# Reading a Minibinder Interface on an Alphaproteobacterial ATPase, Change by Change

The target is an ATPase from Alphaproteobacteria; the sequence shown may be one domain of it.

Target sequence: MLCANSALAGVQTASASQIALAFDVELAGPPSDAWKHVVDVAAWWSSEHTYSGQAKNLSLDVRPGGCWCESWAGGGVEHARVLMAIPGKALRLEGGFGPLQGMAVKATMTFTLKPAADPSKSQLHVVYLVNGTAESKLDGLAAPVDGVLSIQFGRLAALK

Starting binder sequence: MSEARRAYRRVIRLYYRLTELVDNGASREEIIRAAREYLEALKKLKEASEKDPKLRRYFEGFMFFYTHPMRNIFRRFSEELLEEFEELVRQ

Every structure here is a computed model, and every verdict on binding is likewise a computed prediction, not a laboratory measurement.

## The His49 contact and the Glu48 loop

Round 1 made two changes to the binder, Y15V and Y58F. Tyr15, on the binder's first helix, hydrogen-bonded to the target's His49 and rested against His49 and Ile151. Tyr58, on the third helix, only grazed the target's Gly140. The pair is predicted to destabilize the complex badly, so the starting design remained the working design. Val15 made no lasting contact, while Phe58 lightly touched Gly140, Ala143 and Pro144. The binder's Tyr66 also lost its contacts with Pro144. Valine is small and cannot hydrogen-bond through its side chain, which probably explains the loss at His49.

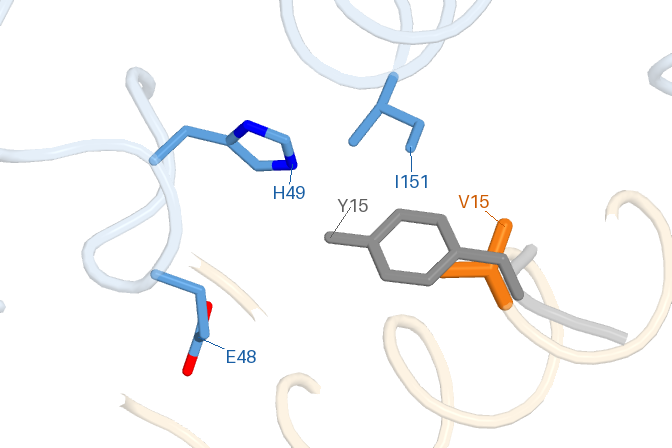
Y15V, with the old side chain in gray, the new one in orange, and the target's Glu48, His49 and Ile151 in blue. Dashes in these pictures mark polar contacts in a single prediction; the text goes by what most predictions agree on, which may be fewer bonds.

Round 2 paired D23Y with P69V. Asp23, on the first helix, formed a salt bridge with the target's Arg155, although it also sat near Glu48, which carries the same negative charge. Pro69, on the third helix, lay against Glu48 and His49. Predicted binding is much weaker with both changes, and neither was kept. The model could no longer place the binder with confidence, so there are no new contacts to read. Tyrosine has no charge to offer Arg155, which may have contributed.

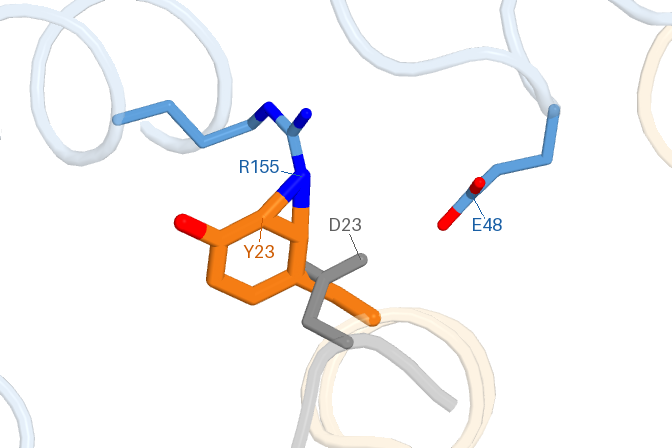
D23Y beside the target's Glu48 and Arg155.

Round 3 returned to Pro69 with P69E, this time alongside I73M. Ile73 sits one helical turn further along and rested on the target's Glu48. Together the changes are predicted to impair binding severely, and the working design stood. Again no trustworthy placement emerged. A likely factor is that Glu69 would bring a negative charge to a spot already next to Glu48, but the pair cannot show which change mattered more.

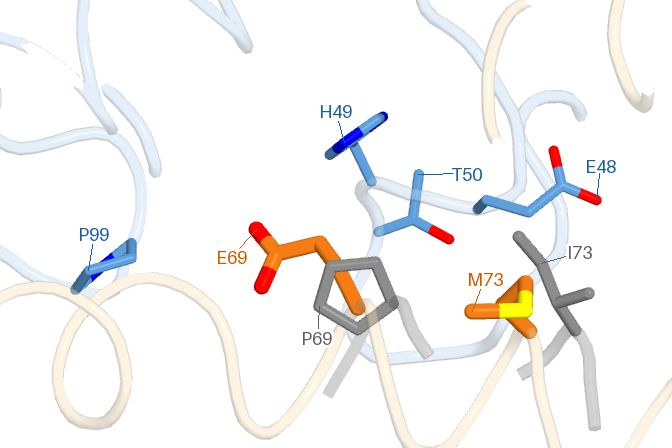
P69E and I73M near the target's Glu48, His49, Thr50 and Pro99.

Round 4 combined G61E with I73A. Gly61, on the third helix, came close to the target's Gly140, Leu141 and Pro144 without pressing on them, and Ile73 again covered Glu48. The outcome was another large predicted loss of stability, and both changes were dropped. The binder's position was once more too uncertain to interpret. One plausible reason is that Glu61 puts a bulky charge where there had been no side chain, next to largely nonpolar residues.

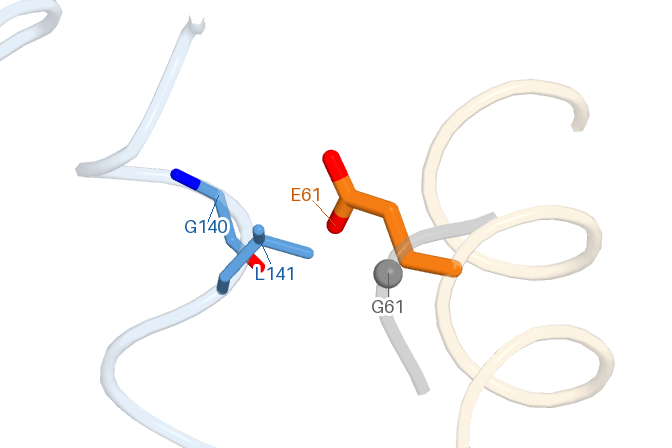
G61E beside the target's Gly140 and Leu141.

## The Gly147 to Ile151 helix face

Round 5 tested Y16S and G61L. Tyr16, on the first helix, used its side chain to hydrogen-bond to the backbone of the target's Gly147, and it rested on Gly147 and Ile151. Gly61 was as before. This pair is predicted to destabilize the complex, though less drastically than the previous one, and was not carried forward. Ser16 lost all steady contact, Leu61 settled on Gly140 and Leu141, and the binder shifted on the target. Arg76 of the binder gained a salt bridge with Glu48. Serine is probably too small to replace what tyrosine did.

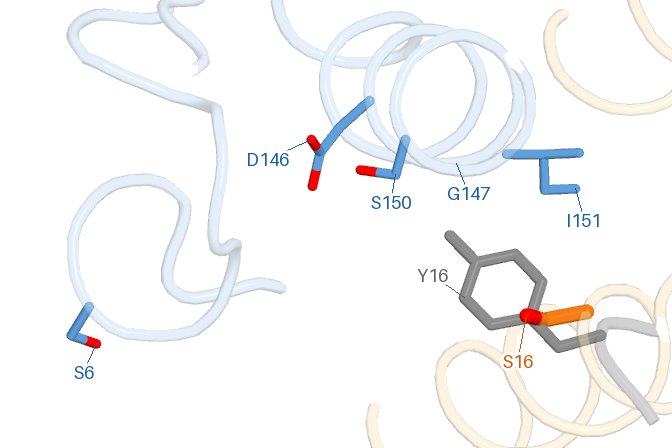
Y16S near the target's Ser6, Asp146, Gly147, Ser150 and Ile151.

Round 6 kept Y16S but paired it with Y15L, so both neighboring tyrosines went at once: the one bonded to His49 and the one bonded to the Gly147 backbone. Predicted binding is weaker, and the working design did not change. Neither Leu15 nor Ser16 held on to the target, although the binder's Thr19 moved against Ile151. The likeliest reading is that this small contact could not make up for two lost aromatic side chains.

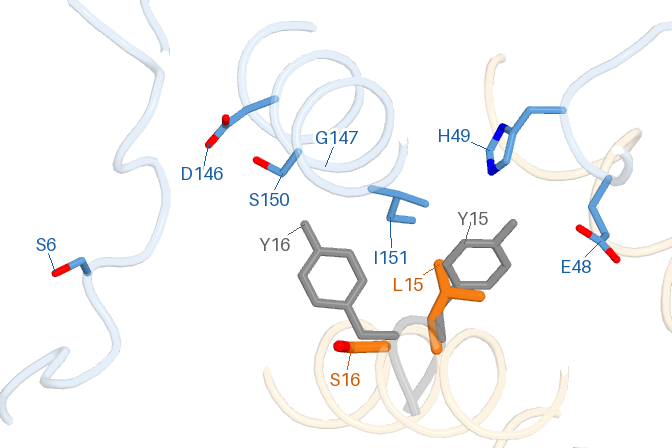
Y16S and Y15L near the target's Ser6, Glu48, His49, Asp146, Gly147, Ser150 and Ile151.

Round 7 put a greasy side chain at the same place, Y16L, and added N72S. Asn72, on the third helix, hydrogen-bonded through its side chain to the backbone of Glu48 and Thr50 and lay on Glu48. The two changes are predicted to impair binding heavily, and were left out. Leu16 kept Ile151 but not Gly147, and Ser72 held nothing. The binder's His68 also lost its hydrogen bond to the Tyr51 backbone. Serine's shorter side chain may simply not reach where asparagine did.

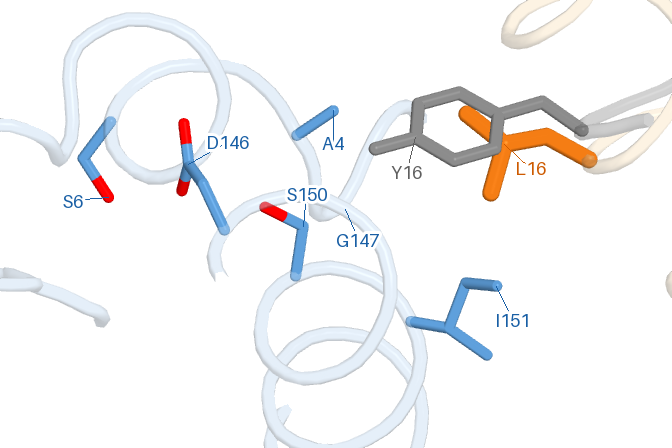
Y16L near the target's Ala4, Ser6, Asp146, Gly147, Ser150 and Ile151.

Round 8 changed both tyrosines again, with Y15W and Y16E. At stake were the same His49 and Gly147 hydrogen bonds, along with the packing on Ile151. The complex is predicted to be less stable, and the working design was retained. Trp15 turned to Glu48, Glu16 stayed against Ile151, and Thr19 picked up Glu48, while Tyr66 lost its hydrogen bond to the Pro144 backbone. A charged glutamate is probably a poor partner for the oily Ile151.

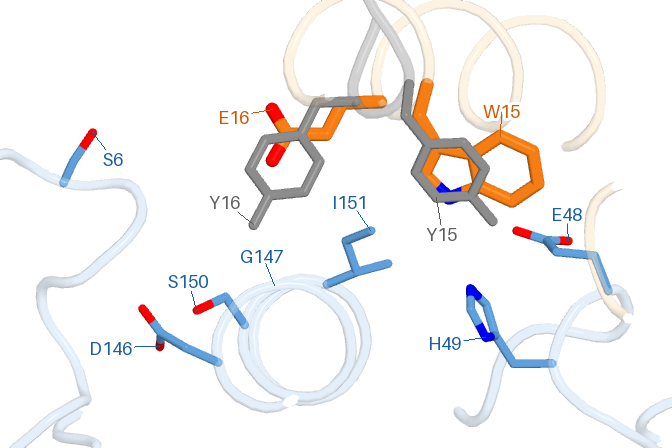
Y15W and Y16E near the target's Ser6, Glu48, His49, Asp146, Gly147, Ser150 and Ile151.

## The Arg155 edge and the Leu100 pocket

Round 9 came back to Asp23 with D23S, together with F62H. Asp23 still held its salt bridge to Arg155; Phe62, on the third helix, made only light contact with Pro144. Predicted binding is essentially unchanged, and the changes were not adopted. Ser23 hydrogen-bonded to Arg155, His62 touched Pro144 as lightly as before, and the binder's Tyr58 moved onto Ala143. Serine gives up the attraction to Arg155 but also the repulsion from Glu48, which may roughly balance.

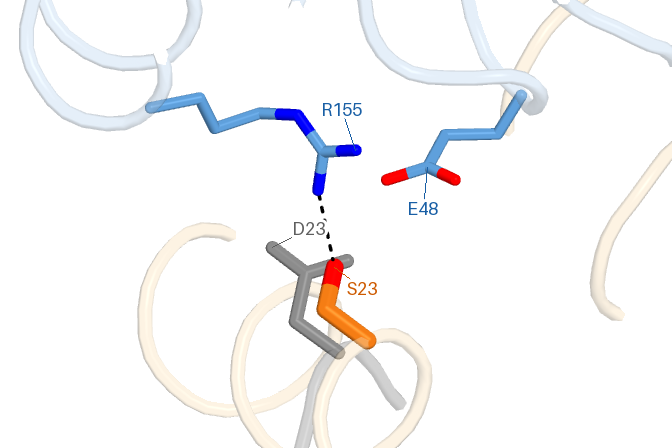
D23S beside the target's Glu48 and Arg155.

Round 10 joined Y16V to F65W. Phe65, on the third helix, was buried among the target's Pro99, Leu100, Leu141, Pro144 and Val145. The combination is predicted to weaken binding, so both positions reverted. Val16 found no lasting partner. Trp65 kept every neighbor except Leu141, and Arg76 gained its salt bridge with Glu48. Since Trp65 kept most of its contacts, the loss of Tyr16 may be the larger part, but the pair does not separate them.

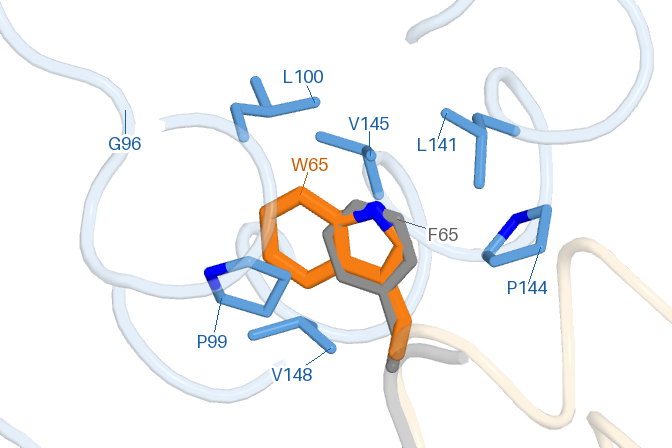
F65W among the target's Gly96, Pro99, Leu100, Leu141, Pro144, Val145 and Val148.

Round 11 tried D23E with P69R. Glutamate keeps the negative charge that faced Arg155, while arginine replaces the proline that lay on Glu48 and His49. The result was a severe predicted loss of binding, and the working design carried on. The model again failed to settle on a placement. Because D23E preserves the charge, the change at Pro69 is the more natural suspect, though this remains an inference.

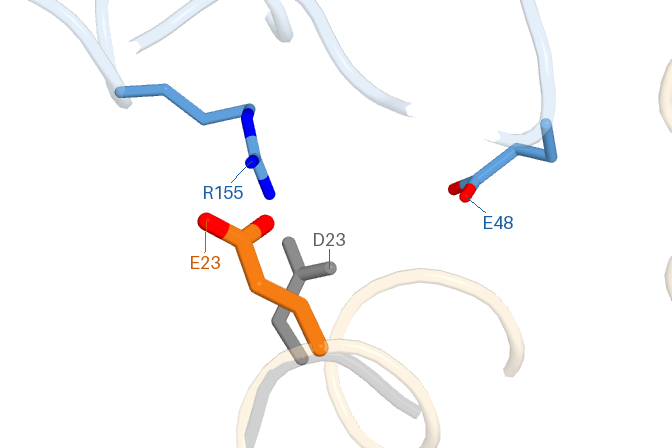
D23E beside the target's Glu48 and Arg155, with the variant laid onto the earlier design's pose.

## The Tyr51 loop and the Asp139 end

Round 12 brought F62I and H68L. Phe62 made its light contact with Pro144. His68, on the third helix, hydrogen-bonded through its side chain to the backbone of Thr50 and Tyr51 and rested on Tyr51. The pair is predicted to stabilize the complex, and both changes entered the working design. Leu68 lay against Thr50 and Tyr51, and Ile62 still brushed Pro144. Tyr15 reached Gly147, Thr19 reached Ile151, and Arg76 bridged to Glu48, while Tyr66 lost its hydrogen bonds to the Pro144 and Val148 backbones and its contact with His49. Leucine's nonpolar side chain may suit the Tyr51 surface well enough to offset the lost hydrogen bonds.

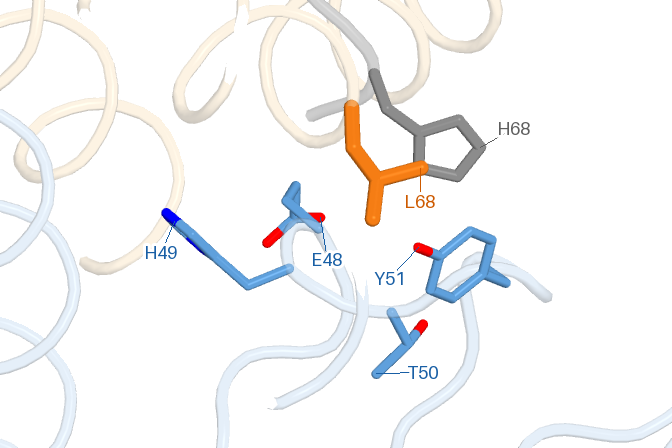
H68L near the target's Glu48, His49, Thr50 and Tyr51.

Round 13 built on that design with I12L and R57K. Ile12, on the first helix, just met the target's Ala143. Arg57, on the third, formed a salt bridge with Asp139 and lay along Lys137. Predicted binding is stronger, and both changes were kept. Leu12 now rested on the target's Ala7 and Ala143; Lys57 retained the Asp139 salt bridge and touched Gly140 instead of Lys137. Tyr15 no longer lay on His49, though its hydrogen bond survived. Lysine keeps the positive charge that Asp139 attracts, so little was probably lost there.

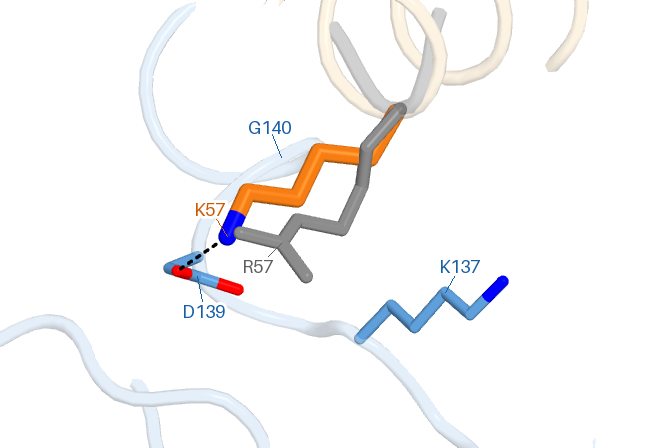
R57K near the target's Lys137, Asp139 and Gly140.

## Back to the paired tyrosines

Round 14 replaced both tyrosines in the updated design, with Y15L and Y16Q. Tyr15 now bonded to His49 and rested on Gly147 and Ile151; Tyr16 lay on Ala7, Gly147 and Ile151 of the target. The changes are predicted to destabilize the complex strongly, and were discarded. Neither new side chain held the target. Tyr66 regained a hydrogen bond to the Val148 backbone, but Phe64 lost Leu141. Neither leucine nor glutamine has an aromatic ring, a likely reason the packing was not restored.

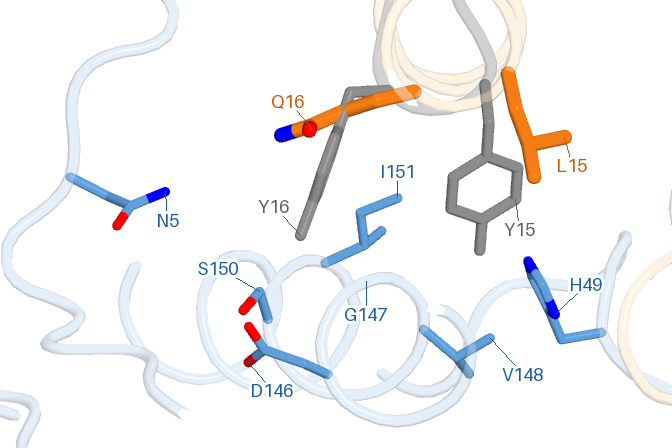
Y16Q and Y15L near the target's Asn5, His49, Asp146, Gly147, Val148, Ser150 and Ile151.

Round 15 tested Y15R and Y16H against the same two sets of contacts. Binding is predicted to suffer, and the tyrosines stayed. Arg15 preserved the hydrogen bond to His49 but not the packing, and His16 merely neared Cys3. Elsewhere, Val22 lost Glu48, Lys57 lost Gly140, and Phe65 exchanged Leu141 for Val148, while Tyr66 regained its hydrogen bond to the Pro144 backbone. The His49 hydrogen bond alone, it seems, is not enough.

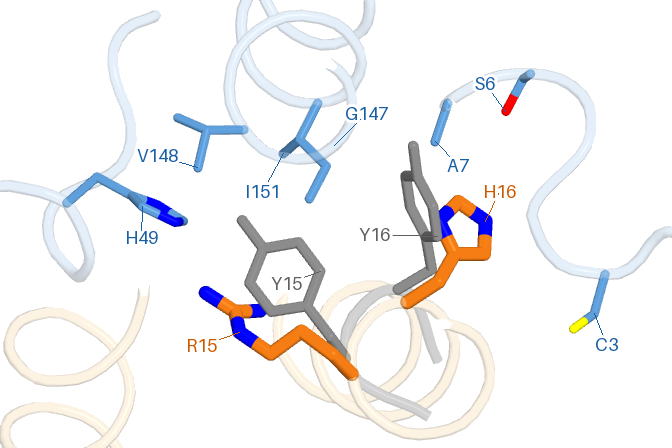
Y16H and Y15R near the target's Cys3, Ser6, Ala7, His49, Gly147, Val148 and Ile151.

## The Pro144 ridge and its surroundings

Round 16 combined E20R with F65V. Glu20, on the first helix, had no steady partner on the target, whereas Phe65 still filled the space among Pro99, Leu100, Leu141, Pro144 and Val145. Together they are predicted to improve binding, and both joined the working design. Arg20 lay on Ile151, and Val65 kept only Pro144 and Val145. Leu12 added Pro144 and Lys57 added Lys137, though Tyr15 lost Ile151. The contacts do not fully explain the gain, since the smaller valine touches less; Arg20's longer reach may have helped.

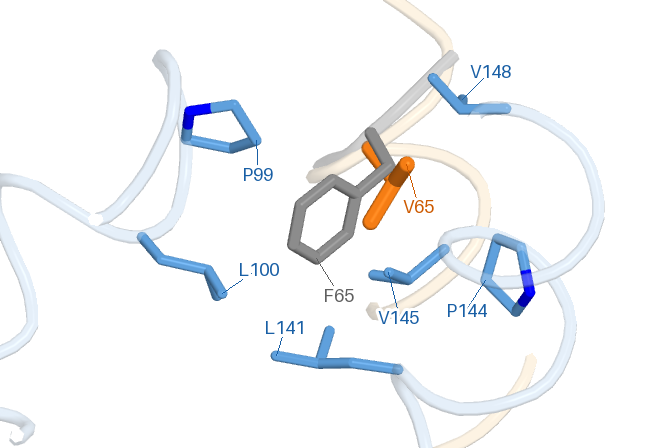
F65V among the target's Pro99, Leu100, Leu141, Pro144, Val145 and Val148.

Round 17 offered F64W and I73E. Phe64, on the third helix, nestled against the target's Pro99, Met103 and Leu141, and Ile73 still covered Glu48. The pair is predicted to cripple binding, and the working design was left alone. No reliable placement came out of the model. Glu73 would set one negative charge against another at Glu48, a probable contributor, but the effect of the larger Trp64 cannot be separated from it.

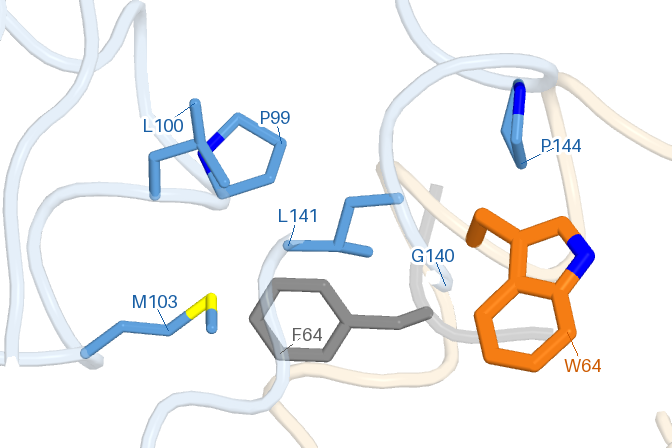
F64W among the target's Pro99, Leu100, Met103, Gly140, Leu141 and Pro144.

Round 18 made T19N and Y66F. Thr19, on the first helix, skimmed His49 and Ile151; Tyr66, on the third, rested on Pro144 and Val148. The complex is predicted to be about as stable as before, and neither change was taken up. Asn19 settled on Ile151, and Phe66 kept both of its neighbors. Small trades elsewhere included Tyr8 gaining Ala143 and Arg20 losing Ile151. Tyr66 made no hydrogen bond in the working design, so losing its hydroxyl probably cost little.

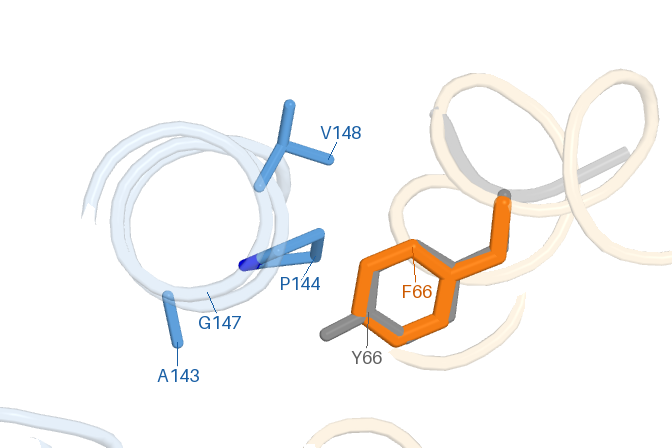
Y66F near the target's Ala143, Pro144, Gly147 and Val148.

## The resulting design

The best design is therefore the one from round 16, which carries I12L, E20R, R57K, F62I, F65V and H68L. Its predicted binding is far stronger than that of the starting design.

Final binder sequence: MSEARRAYRRVLRLYYRLTRLVDNGASREEIIRAAREYLEALKKLKEASEKDPKLRKYFEGIMFVYTLPMRNIFRRFSEELLEEFEELVRQ

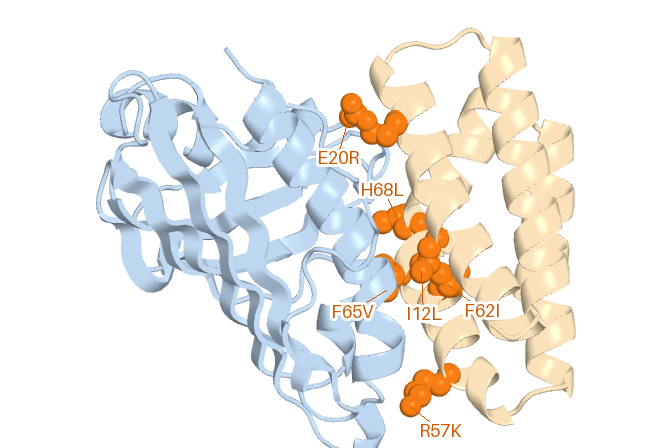
The whole final complex, with the target in pale blue, the binder in pale orange, and the side chains that differ from the start as orange spheres.

## What this target wants from a binder

The predictions favor tyrosine at binder positions 15 and 16, facing His49 and the Gly147 to Ile151 stretch. Small, greasy, charged and other polar replacements all fared worse, as did tryptophan at 15. These changes always came in pairs, however, so neither tyrosine's share is known.

Along the Glu48 loop, the predictions favor keeping Pro69 and Ile73. Every round that altered either one lost its reliable placement, though always with a second change present. Asn72 appears worth keeping for its backbone hydrogen bonds, on the evidence of one paired change. Added negative charge near Glu48 looks unwise, while Arg76 can form a salt bridge with it. Position 23 is more forgiving: aspartate pairs with Arg155, and serine did about as well.

On the nonpolar surface around Pro144, the predictions favor modest greasy side chains, with leucine at 12, isoleucine at 62 and valine at 65. Phe64 is best left in place, and Gly61 best left without a side chain, though neither was tested alone. At 66, phenylalanine served about as well as tyrosine. Leucine at 68 suits the Thr50 and Tyr51 surface, a positive charge at 57 answers Asp139, and arginine at 20 can reach Ile151. Those gains also arrived in pairs, so each is a sound starting point for a new design, not a proven cause.